Target, the HTH-type transcriptional regulator ImmR from Eubacteriales: MSKEEIASRLRAAREKAGYKQEDIANILGVTPQKVSSFETGRTRVDVDTLVTLCKLYNVDANDIMGIAPPEKNPLDRLITVYTRSRKNLSQEEKMRLARIILSDDDDEE

Starting binder, a nanobody (VHH): QVQLVESGGGLVQPGRSLRLSCAASGYDFSDANFAWYRQAPGKQRELVASINNDGFPFYADSVKGRFTISRDNGKNTVYLQMNSLKPEDTAVYYCNVGGREYWGQGTQVTVSS

Folding the sequences together gives this model.
């Protein structure tokens, strides 16, 4: 992901959290112009600063950087896929999944 | 409806301490970021301290090491412990929740000999 897109996501996160650039500058011990340069992509944000801002804004650093989270175990993957799809599933399809999940037959693994 | 009520302000001498409280109601406190802001006469309101939903504190450089923000989920209350107060800390202190536009009426802190 480009540093300009990361910068834009940081600006959006700050605005959603309700902070002014001056507030962030005061926390980081820098000028408001330095905060503005992070949010335009003129200056690259170091990792420690990025982590601090993500904690302050209540956002996941991976989302800001566009990094996919690590692959989860098979159950977590199944839950994720089902959760994304379940409102589009018919009642019959949901019942089919329920029967598979509740089966005592271990040959599926 | 969200309500925020600040208390604990007063007139104190330099080097003394005060503890501010912010009682919150009408909000899901467990998922909120809370913040203390202050506004001196003729100046813009500035962030003093923030505490995120995980309980991590953040401080403006001017108060770091002197002020401590904390939260008590059982009482729906956020605190600001202000030690080693300086005349420059004189301001009305406001509580704010999670980027929302709700503010309390503020509590006056005056540090003067």
């Amino acid at each position: 992901m480009s540093k300009e897109e990361i910068a834009s996501r940081l600006r959006a996160a700050r605005e959603k959290a309700g902070y002014k650039q001056e507030d962030i500058a005061n926390i980081l011990g820098v000028t408001p112009q330095k905060v503005s340069s992070f949010e335009t992509g003129r200056t690259r944000v170091d990792v420690d600063t990025l982590v601090t801002l993500c904690k302050l804004y209540n956002v996941d650093a991976n989302d800001i950087m566009g990094i996919a989270p690590p692959e989860k175990n098979p159950l977590d993957r199944l839950i994720t896929v089902y959760t994304r799809s379940r409102k589009n599933l018919s009642q019959e399809e949901k019942m089919r999944l329920a029967r598979i999940i509740l089966s005592d037959d271990d040959d599926e693994e | 409806q969200v309500q925020l009520v600040e208390s604990g302000g007063g007139l104190v001498q330099p080097g003394r301490s005060l503890r501010l409280s912010c009682a919150a109601s009408g909000y899901d406190f467990s998922d909120a970021n809370f913040a203390w802001y202050r506004q001196a006469p003729g100046k813009q309101r500035e962030l003093v301290a923030s505490i995120n939903n995980d309980g991590f504190p953040f401080y403006a450089d001017s108060v770091k090491g002197r002020f401590t923000i904390s939260r008590d989920n059982g009482k729906n209350t956020v605190y600001l412990q202000m030690n080693s107060l300086k005349p420059e800390d004189t301001a009305v202190y406001y509580c704010n929740v999670g980027g929302r536009e709700y503010w309390g009426q503020g509590t006056q802190v005056t540090v003067s000999s």

The site comprised target residues A17, E22, D23, N26, I27, T52, K55 and L56 in helices, and G18, Y19, G29 and N58 in loops. Positions are numbered sequentially along each chain, without an antibody numbering scheme. Every structure and binding outcome described here was computed rather than measured.

In the starting binder, N33 of CDR1 hydrogen-bonded to target N58 and the backbone of target L56. In CDR2, S50 hydrogen-bonded to target Y19 and N52 to the backbone of target K55, while F58 lay against target I27, T52, K55 and L56. Framework L47 rested on target Y19, D23 and I27 and bonded to D23 through its backbone, and framework D61 shared a backbone hydrogen bond with target N26. Each variant was compared with the parent sequence, the best design up to that point.

## Variant 1: F58L

F58L, in the binder's CDR2, was predicted to be harmful. The phenylalanine had covered target I27, T52, K55 and L56, whereas the leucine variant could not be placed reliably. Leucine is also hydrophobic, but probably lacked the broad, flat surface needed to span this patch.

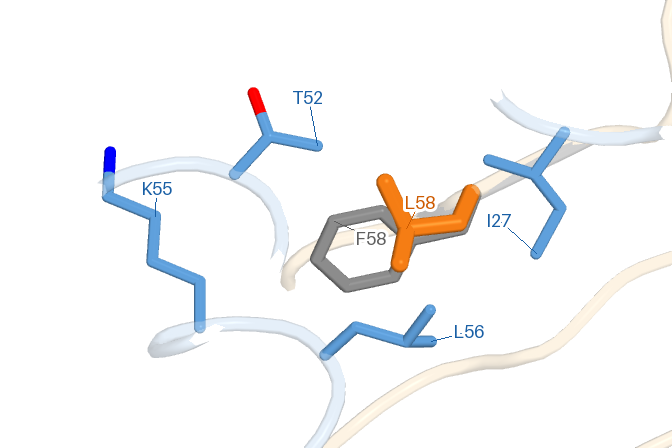
F58L laid onto the parent's pose near target I27, T52, K55 and L56, with the old side chain gray, the new one orange and target residues blue. In every panel, a dashed line is a polar contact in that particular model; the discussion ignores those that don't recur across predictions.

## Variant 2: S50Y/N53L

The CDR2 pair S50Y/N53L was predicted to be very harmful. Binder S50 had hydrogen-bonded to target Y19, and binder N53 had grazed target N58; no dependable pose emerged for the variant. A tyrosine may have been too large for the serine's place, although the two effects were not separated.

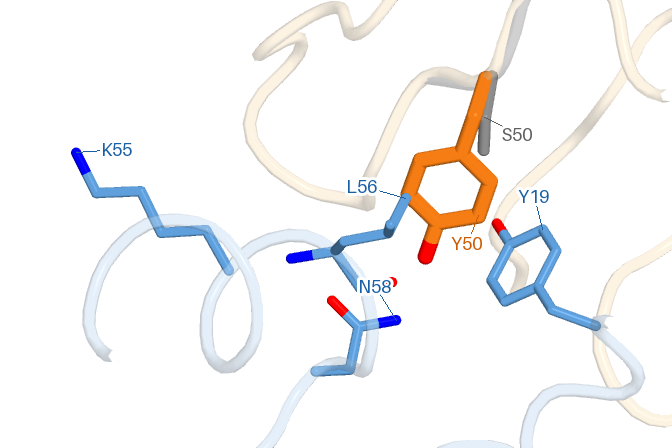
S50Y laid onto the parent's pose, with target Y19, K55, L56 and N58.

## Variant 3: N53T

N53T alone was predicted to be harmless, with no real gain. The binder's threonine formed a hydrogen bond to target N58, which the asparagine had only brushed. A new hydrogen bond often just replaces one with water, which may explain the tie. The parent sequence was retained.

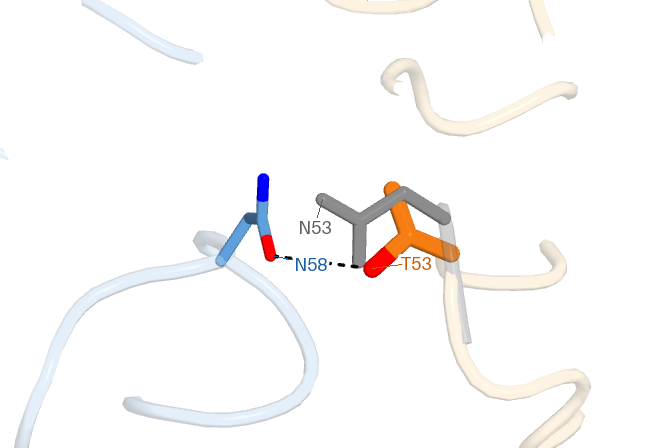
N53T beside target N58.

## Variant 4: S50M/G99N

For S50M/G99N, spanning CDR2 and CDR3, the prediction was a harmful effect. Methionine removed the binder hydroxyl that had bonded to target Y19, and asparagine added a side chain where binder G99 had skimmed target A17 and G18. The variant's pose was uncertain, and either substitution could have been responsible.

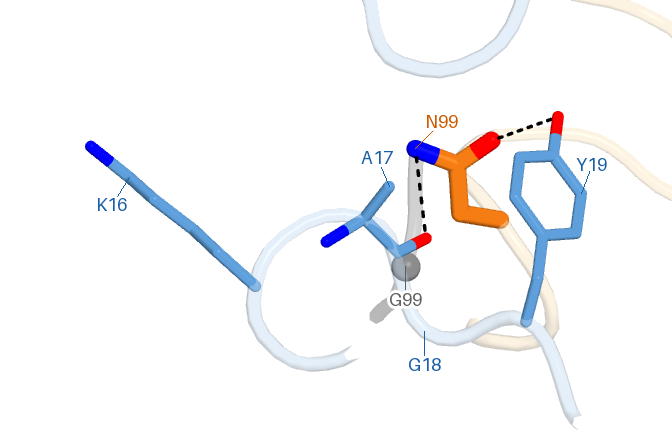
G99N with target K16, A17, G18 and Y19.

## Variant 5: S50T

S50T was predicted to be helpful. The binder's threonine preserved the hydrogen bond to target Y19 and added nonpolar contact with it, plausibly through its extra methyl group. Nearby, binder N53 settled against target N58 and gained a backbone hydrogen bond to it. S50T entered the parent sequence.

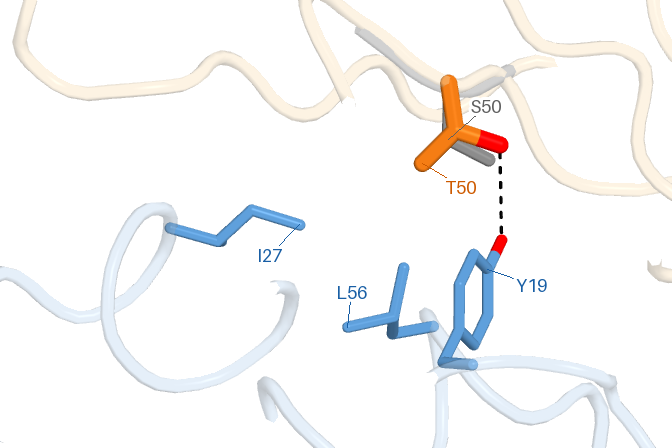
S50T with target Y19, I27 and L56.

## Variant 6: N33M/N53D

Combining N33M in CDR1 with N53D in CDR2 was predicted to be strongly harmful. In the parent, binder N33 hydrogen-bonded to target Y19, N58 and the L56 backbone, while binder N53 engaged target N58. The variant had no well-defined pose. Methionine cannot reproduce an amide's bonding, a likely cost, but the new negative charge at binder position 53 may also have contributed.

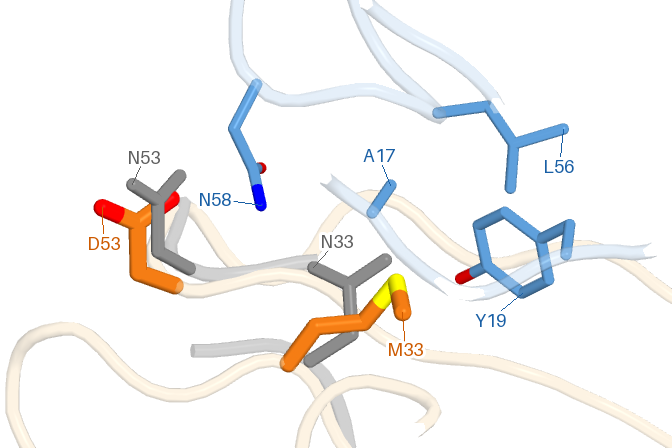
N33M/N53D laid onto the parent's pose, with target A17, Y19, L56 and N58.

## Variant 7: F58Y

F58Y added a hydroxyl to the binder's ring and was predicted to be very harmful. Tyrosine still lay against target I27, T52, K55 and L56, but binder N53 lost its backbone bond and close contact with target N58. The hydroxyl may have been poorly accommodated in this largely nonpolar patch, though the contacts hardly explained so large a penalty.

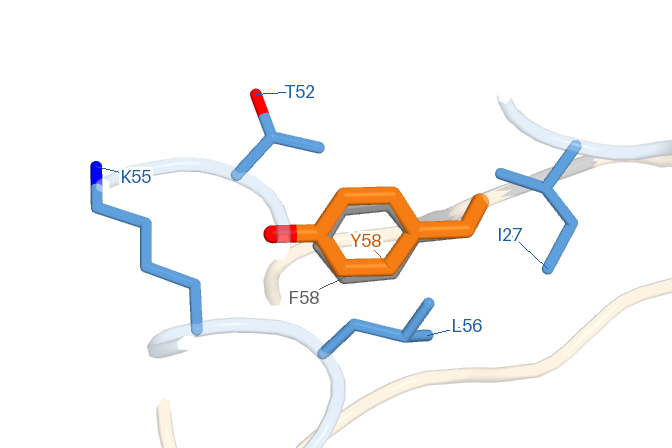
F58Y with target I27, T52, K55 and L56, the old binder laid onto the new pose.

## Variant 8: T50I/F58S

The CDR2 substitutions T50I/F58S were together predicted to be severely harmful, and the complex could not be modelled with confidence. Isoleucine lacked the hydroxyl that had bonded to target Y19, while serine offered little to replace the ring against target I27, T52, K55 and L56. Both losses were plausible causes.

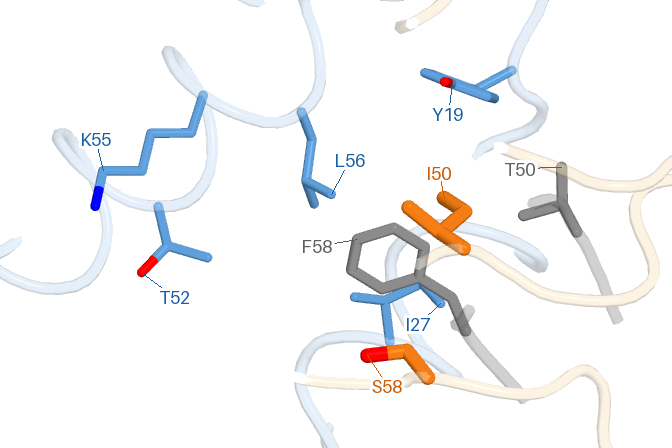
T50I/F58S with target Y19, I27, T52, K55 and L56.

## Variant 9: G98P

In CDR3, G98P was predicted to be helpful. The binder's glycine had made no lasting contact, whereas proline rested on target G18 and Y19, and neighboring binder G99 gained a backbone-to-backbone hydrogen bond with target G18. Proline restricts the backbone and may have held the loop in a suitable shape.

The gain came although binder N33 lost its bonds to target Y19 and L56, and binder N53 its backbone bond to target N58. The parent sequence now carried S50T/G98P.

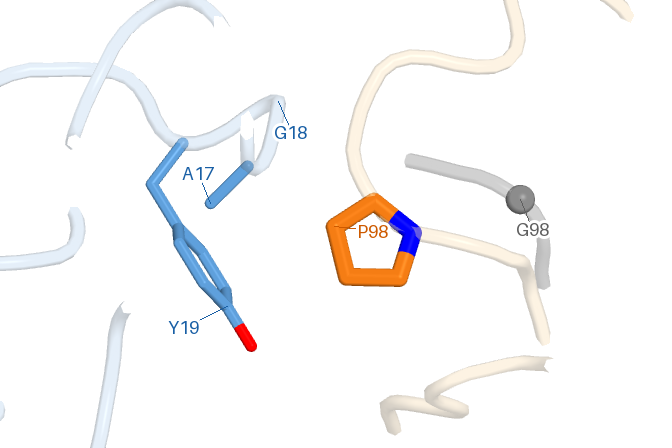
G98P with target A17, G18 and Y19, the old binder laid onto the new pose.

## Variant 10: A32K

The CDR1 substitution A32K was predicted to be harmless and was not carried forward. Neither alanine nor lysine made persistent contact with the target, so the added length and positive charge apparently had little to act on.

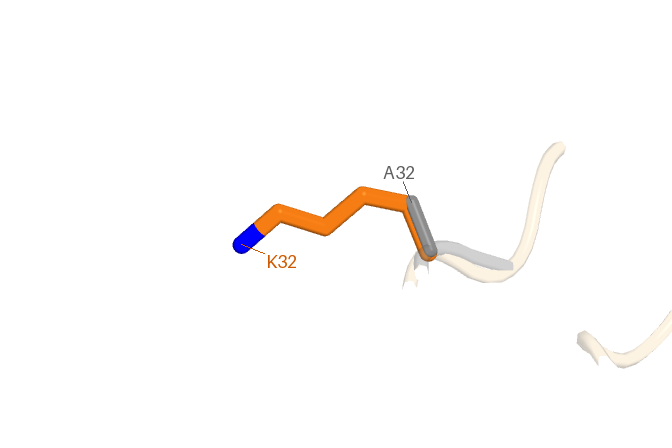
A32K, the old binder laid onto the new pose, with no target residue close enough to be drawn.

## Variant 11: N53I

With N53I, the predicted effect was neutral, and the parent sequence stood. The binder's isoleucine only grazed target N58, as asparagine had. So marginal a contact seemed to tolerate either a polar or a hydrophobic side chain.

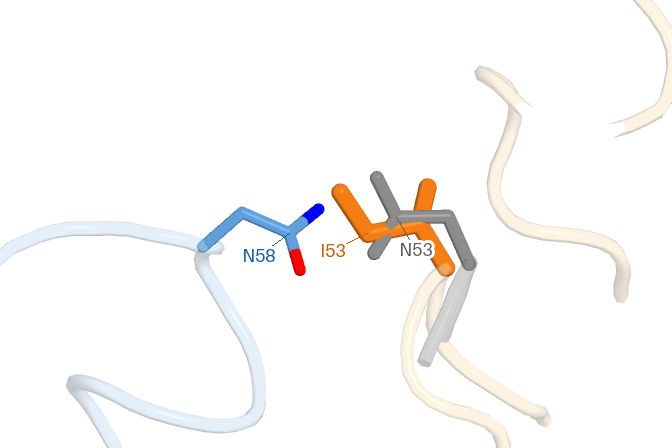
N53I beside target N58, the old binder laid onto the new pose.

## Variant 12: F56Q/Y59M

F56Q/Y59M replaced two aromatic residues in CDR2 and was predicted to be harmful. Binder Q56 still leaned on target K55, and binder M59 kept the tyrosine's faint contact with target I27 but not that with target N26. Glutamine may have suited the lysine's hydrocarbon stem less well than a ring did, but these small changes did not settle the cause.

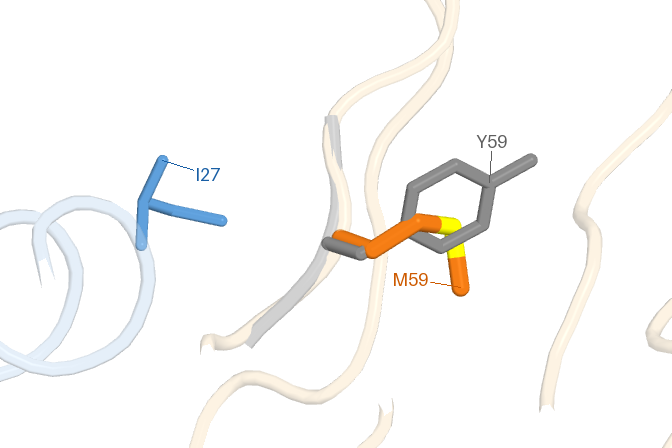
Y59M beside target I27.

## Variant 13: N53L/P98D

N53L/P98D was predicted to be highly harmful. The pose shifted, and although binder L53 made closer contact with target N58, binder D98 only brushed target A17 and G18, where proline had rested on G18 and Y19. The backbone bond between binder G99 and target G18 also vanished. Loss of the proline was the likelier cause, though it was not isolated here.

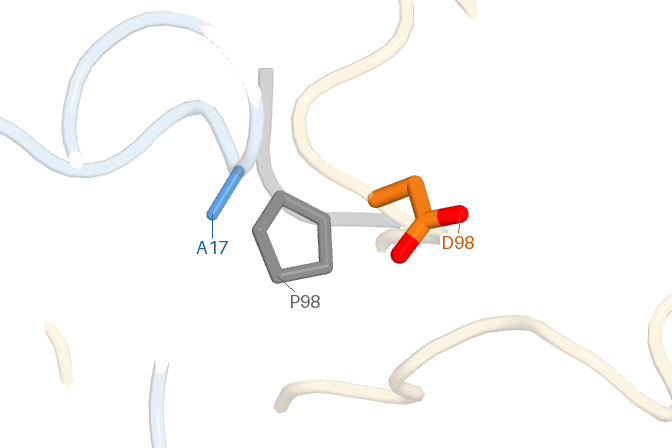
P98D beside target A17, the old binder laid onto the new pose.

## Variant 14: F58N

Another substitution of the CDR2 phenylalanine, F58N, was predicted to be very harmful. The binder's asparagine still reached target I27 and L56 but no longer K55. Binder T50 gained contact with target L56 and lost its hydrogen bond to target Y19. A small polar amide was probably a poor cover for these hydrophobic residues, and its effect appeared to spread to a neighboring interaction.

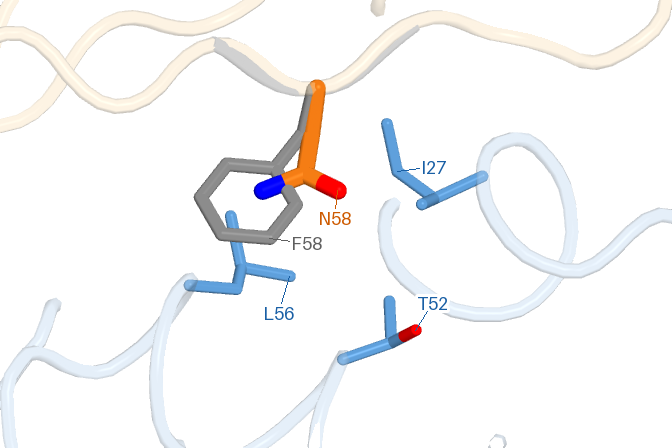
F58N with target I27, T52 and L56, the old binder laid onto the new pose.

## Variant 15: T50S/G99P

The prediction for T50S/G99P was strongly harmful. Binder S50 kept the hydrogen bond to target Y19 without threonine's nonpolar contact. Binder P99 lay against target K16 and A17, but its backbone bond to target G18 was gone, as was the contact of binder P98 with G18. Proline has no backbone NH and allows few conformations, so it may have disrupted the loop, on top of the reversal of S50T.

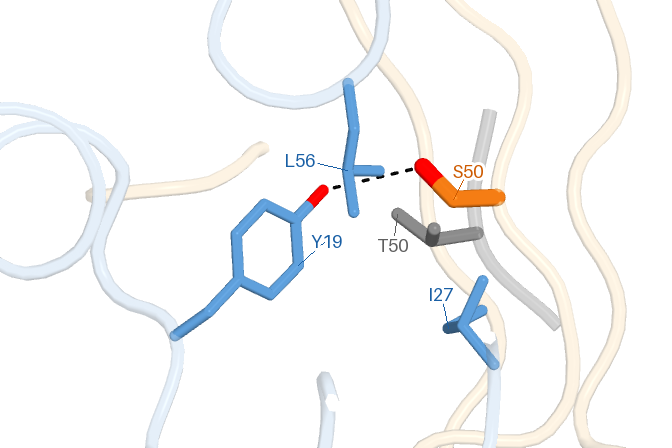
T50S with target Y19, I27 and L56.

## Variant 16: P98M/G99T

Changing both CDR3 positions, with P98M/G99T, was predicted to be very harmful. Binder M98 retained contact with target Y19 but not G18, and binder T99 made no stable contact where glycine had bonded to the G18 backbone. The rigid proline and flexible glycine probably allowed a loop shape that this pair could not match.

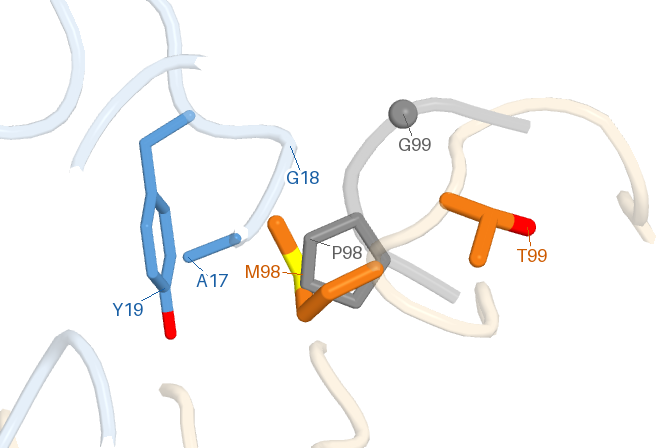
P98M/G99T with target A17, G18 and Y19.

## Variant 17: N53I/Y59S

The CDR2 pair N53I/Y59S was predicted to be helpful. Binder I53 now sat firmly against target N58, while binder S59 grazed target I27 and lost the tyrosine's light touch on target N26. Binder N33 recovered its bonds to target Y19 and the L56 backbone, and the backbone of binder L47 bonded to target N26.

Because N53I alone had been neutral in the same parent, the benefit presumably required Y59S, by itself or in combination. Removing a bulky ring may have let the interface settle. Both substitutions joined the parent sequence.

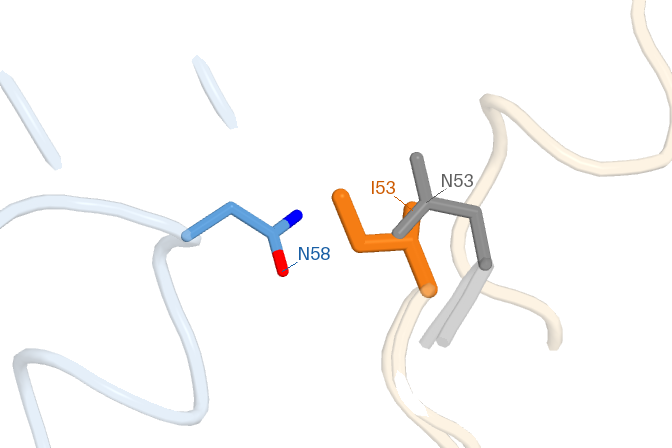
N53I beside target N58.

## Variant 18: F56Y

F56Y, in CDR2, was predicted to be harmless but no improvement, and was left out. The binder's tyrosine met target K55 more lightly than phenylalanine had, suggesting that close contact here was not essential.

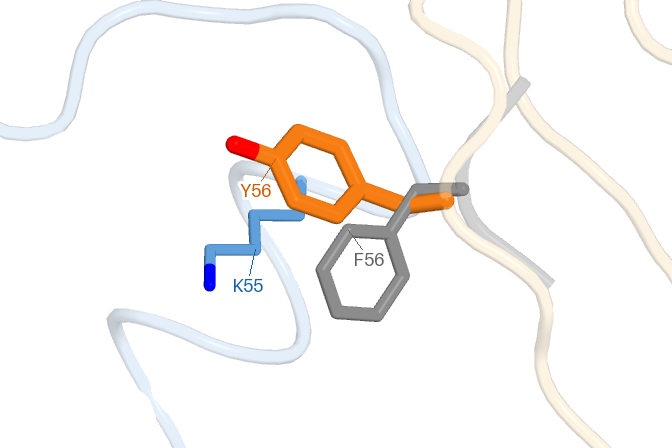
F56Y beside target K55.

## Variant 19: N33L/T50M

Together, N33L/T50M were predicted to be severely harmful, and no trustworthy pose was found. Binder N33 had hydrogen-bonded to target Y19, N58 and the L56 backbone, and binder T50 to target Y19. Neither hydrophobic replacement could supply those bonds, which probably mattered, although the individual costs remained unknown.

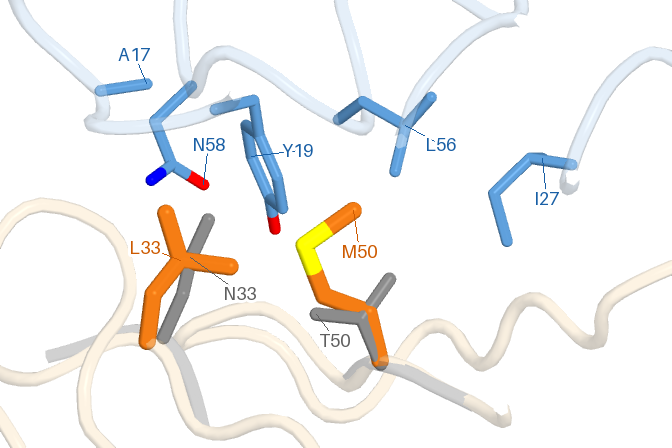
N33L/T50M laid onto the parent's pose, with target A17, Y19, I27, L56 and N58.

## What the predictions favored

The best design was variant 17, carrying S50T/N53I/Y59S/G98P. It was predicted to bind far better than the starting nanobody, with a confidently modelled interface.

Final sequence: QVQLVESGGGLVQPGRSLRLSCAASGYDFSDANFAWYRQAPGKQRELVATINIDGFPFSADSVKGRFTISRDNGKNTVYLQMNSLKPEDTAVYYCNVPGREYWGQGTQVTVSS

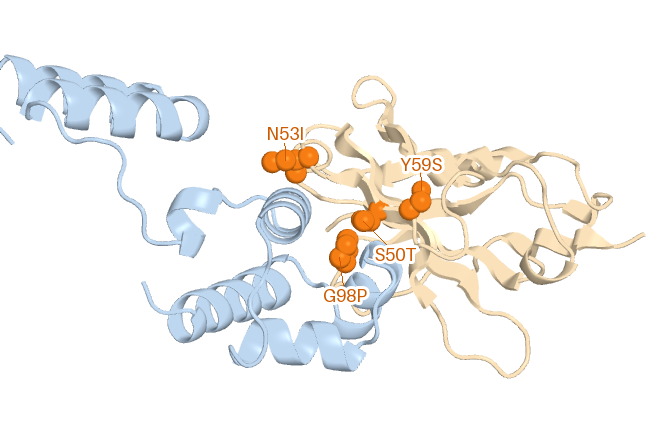
The whole final complex, with the target pale blue, the binder pale orange and side chains that differ from the start as orange spheres.

The predictions favored phenylalanine at binder position 58, covering target I27, T52, K55 and L56; leucine, tyrosine and asparagine each fared worse. Around target Y19, they favored threonine at binder 50, offering both a hydroxyl and a methyl group, and asparagine at binder 33, whose bonds also reached target L56 and N58. In CDR3, proline at 98 followed by glycine at 99 fitted the target's G18–Y19 loop. Binder L47, N52, A60 and D61 also contacted the target in the final model but were never varied.

Binder positions 32 and 53 appeared more permissive, position 56 accepted either phenylalanine or tyrosine, and serine at 59 was favored alongside isoleucine at 53. The predictions argued against replacing binder F58 or disturbing the proline–glycine pair and, on evidence from double substitutions only, against large or hydrophobic side chains at binder positions 33 and 50.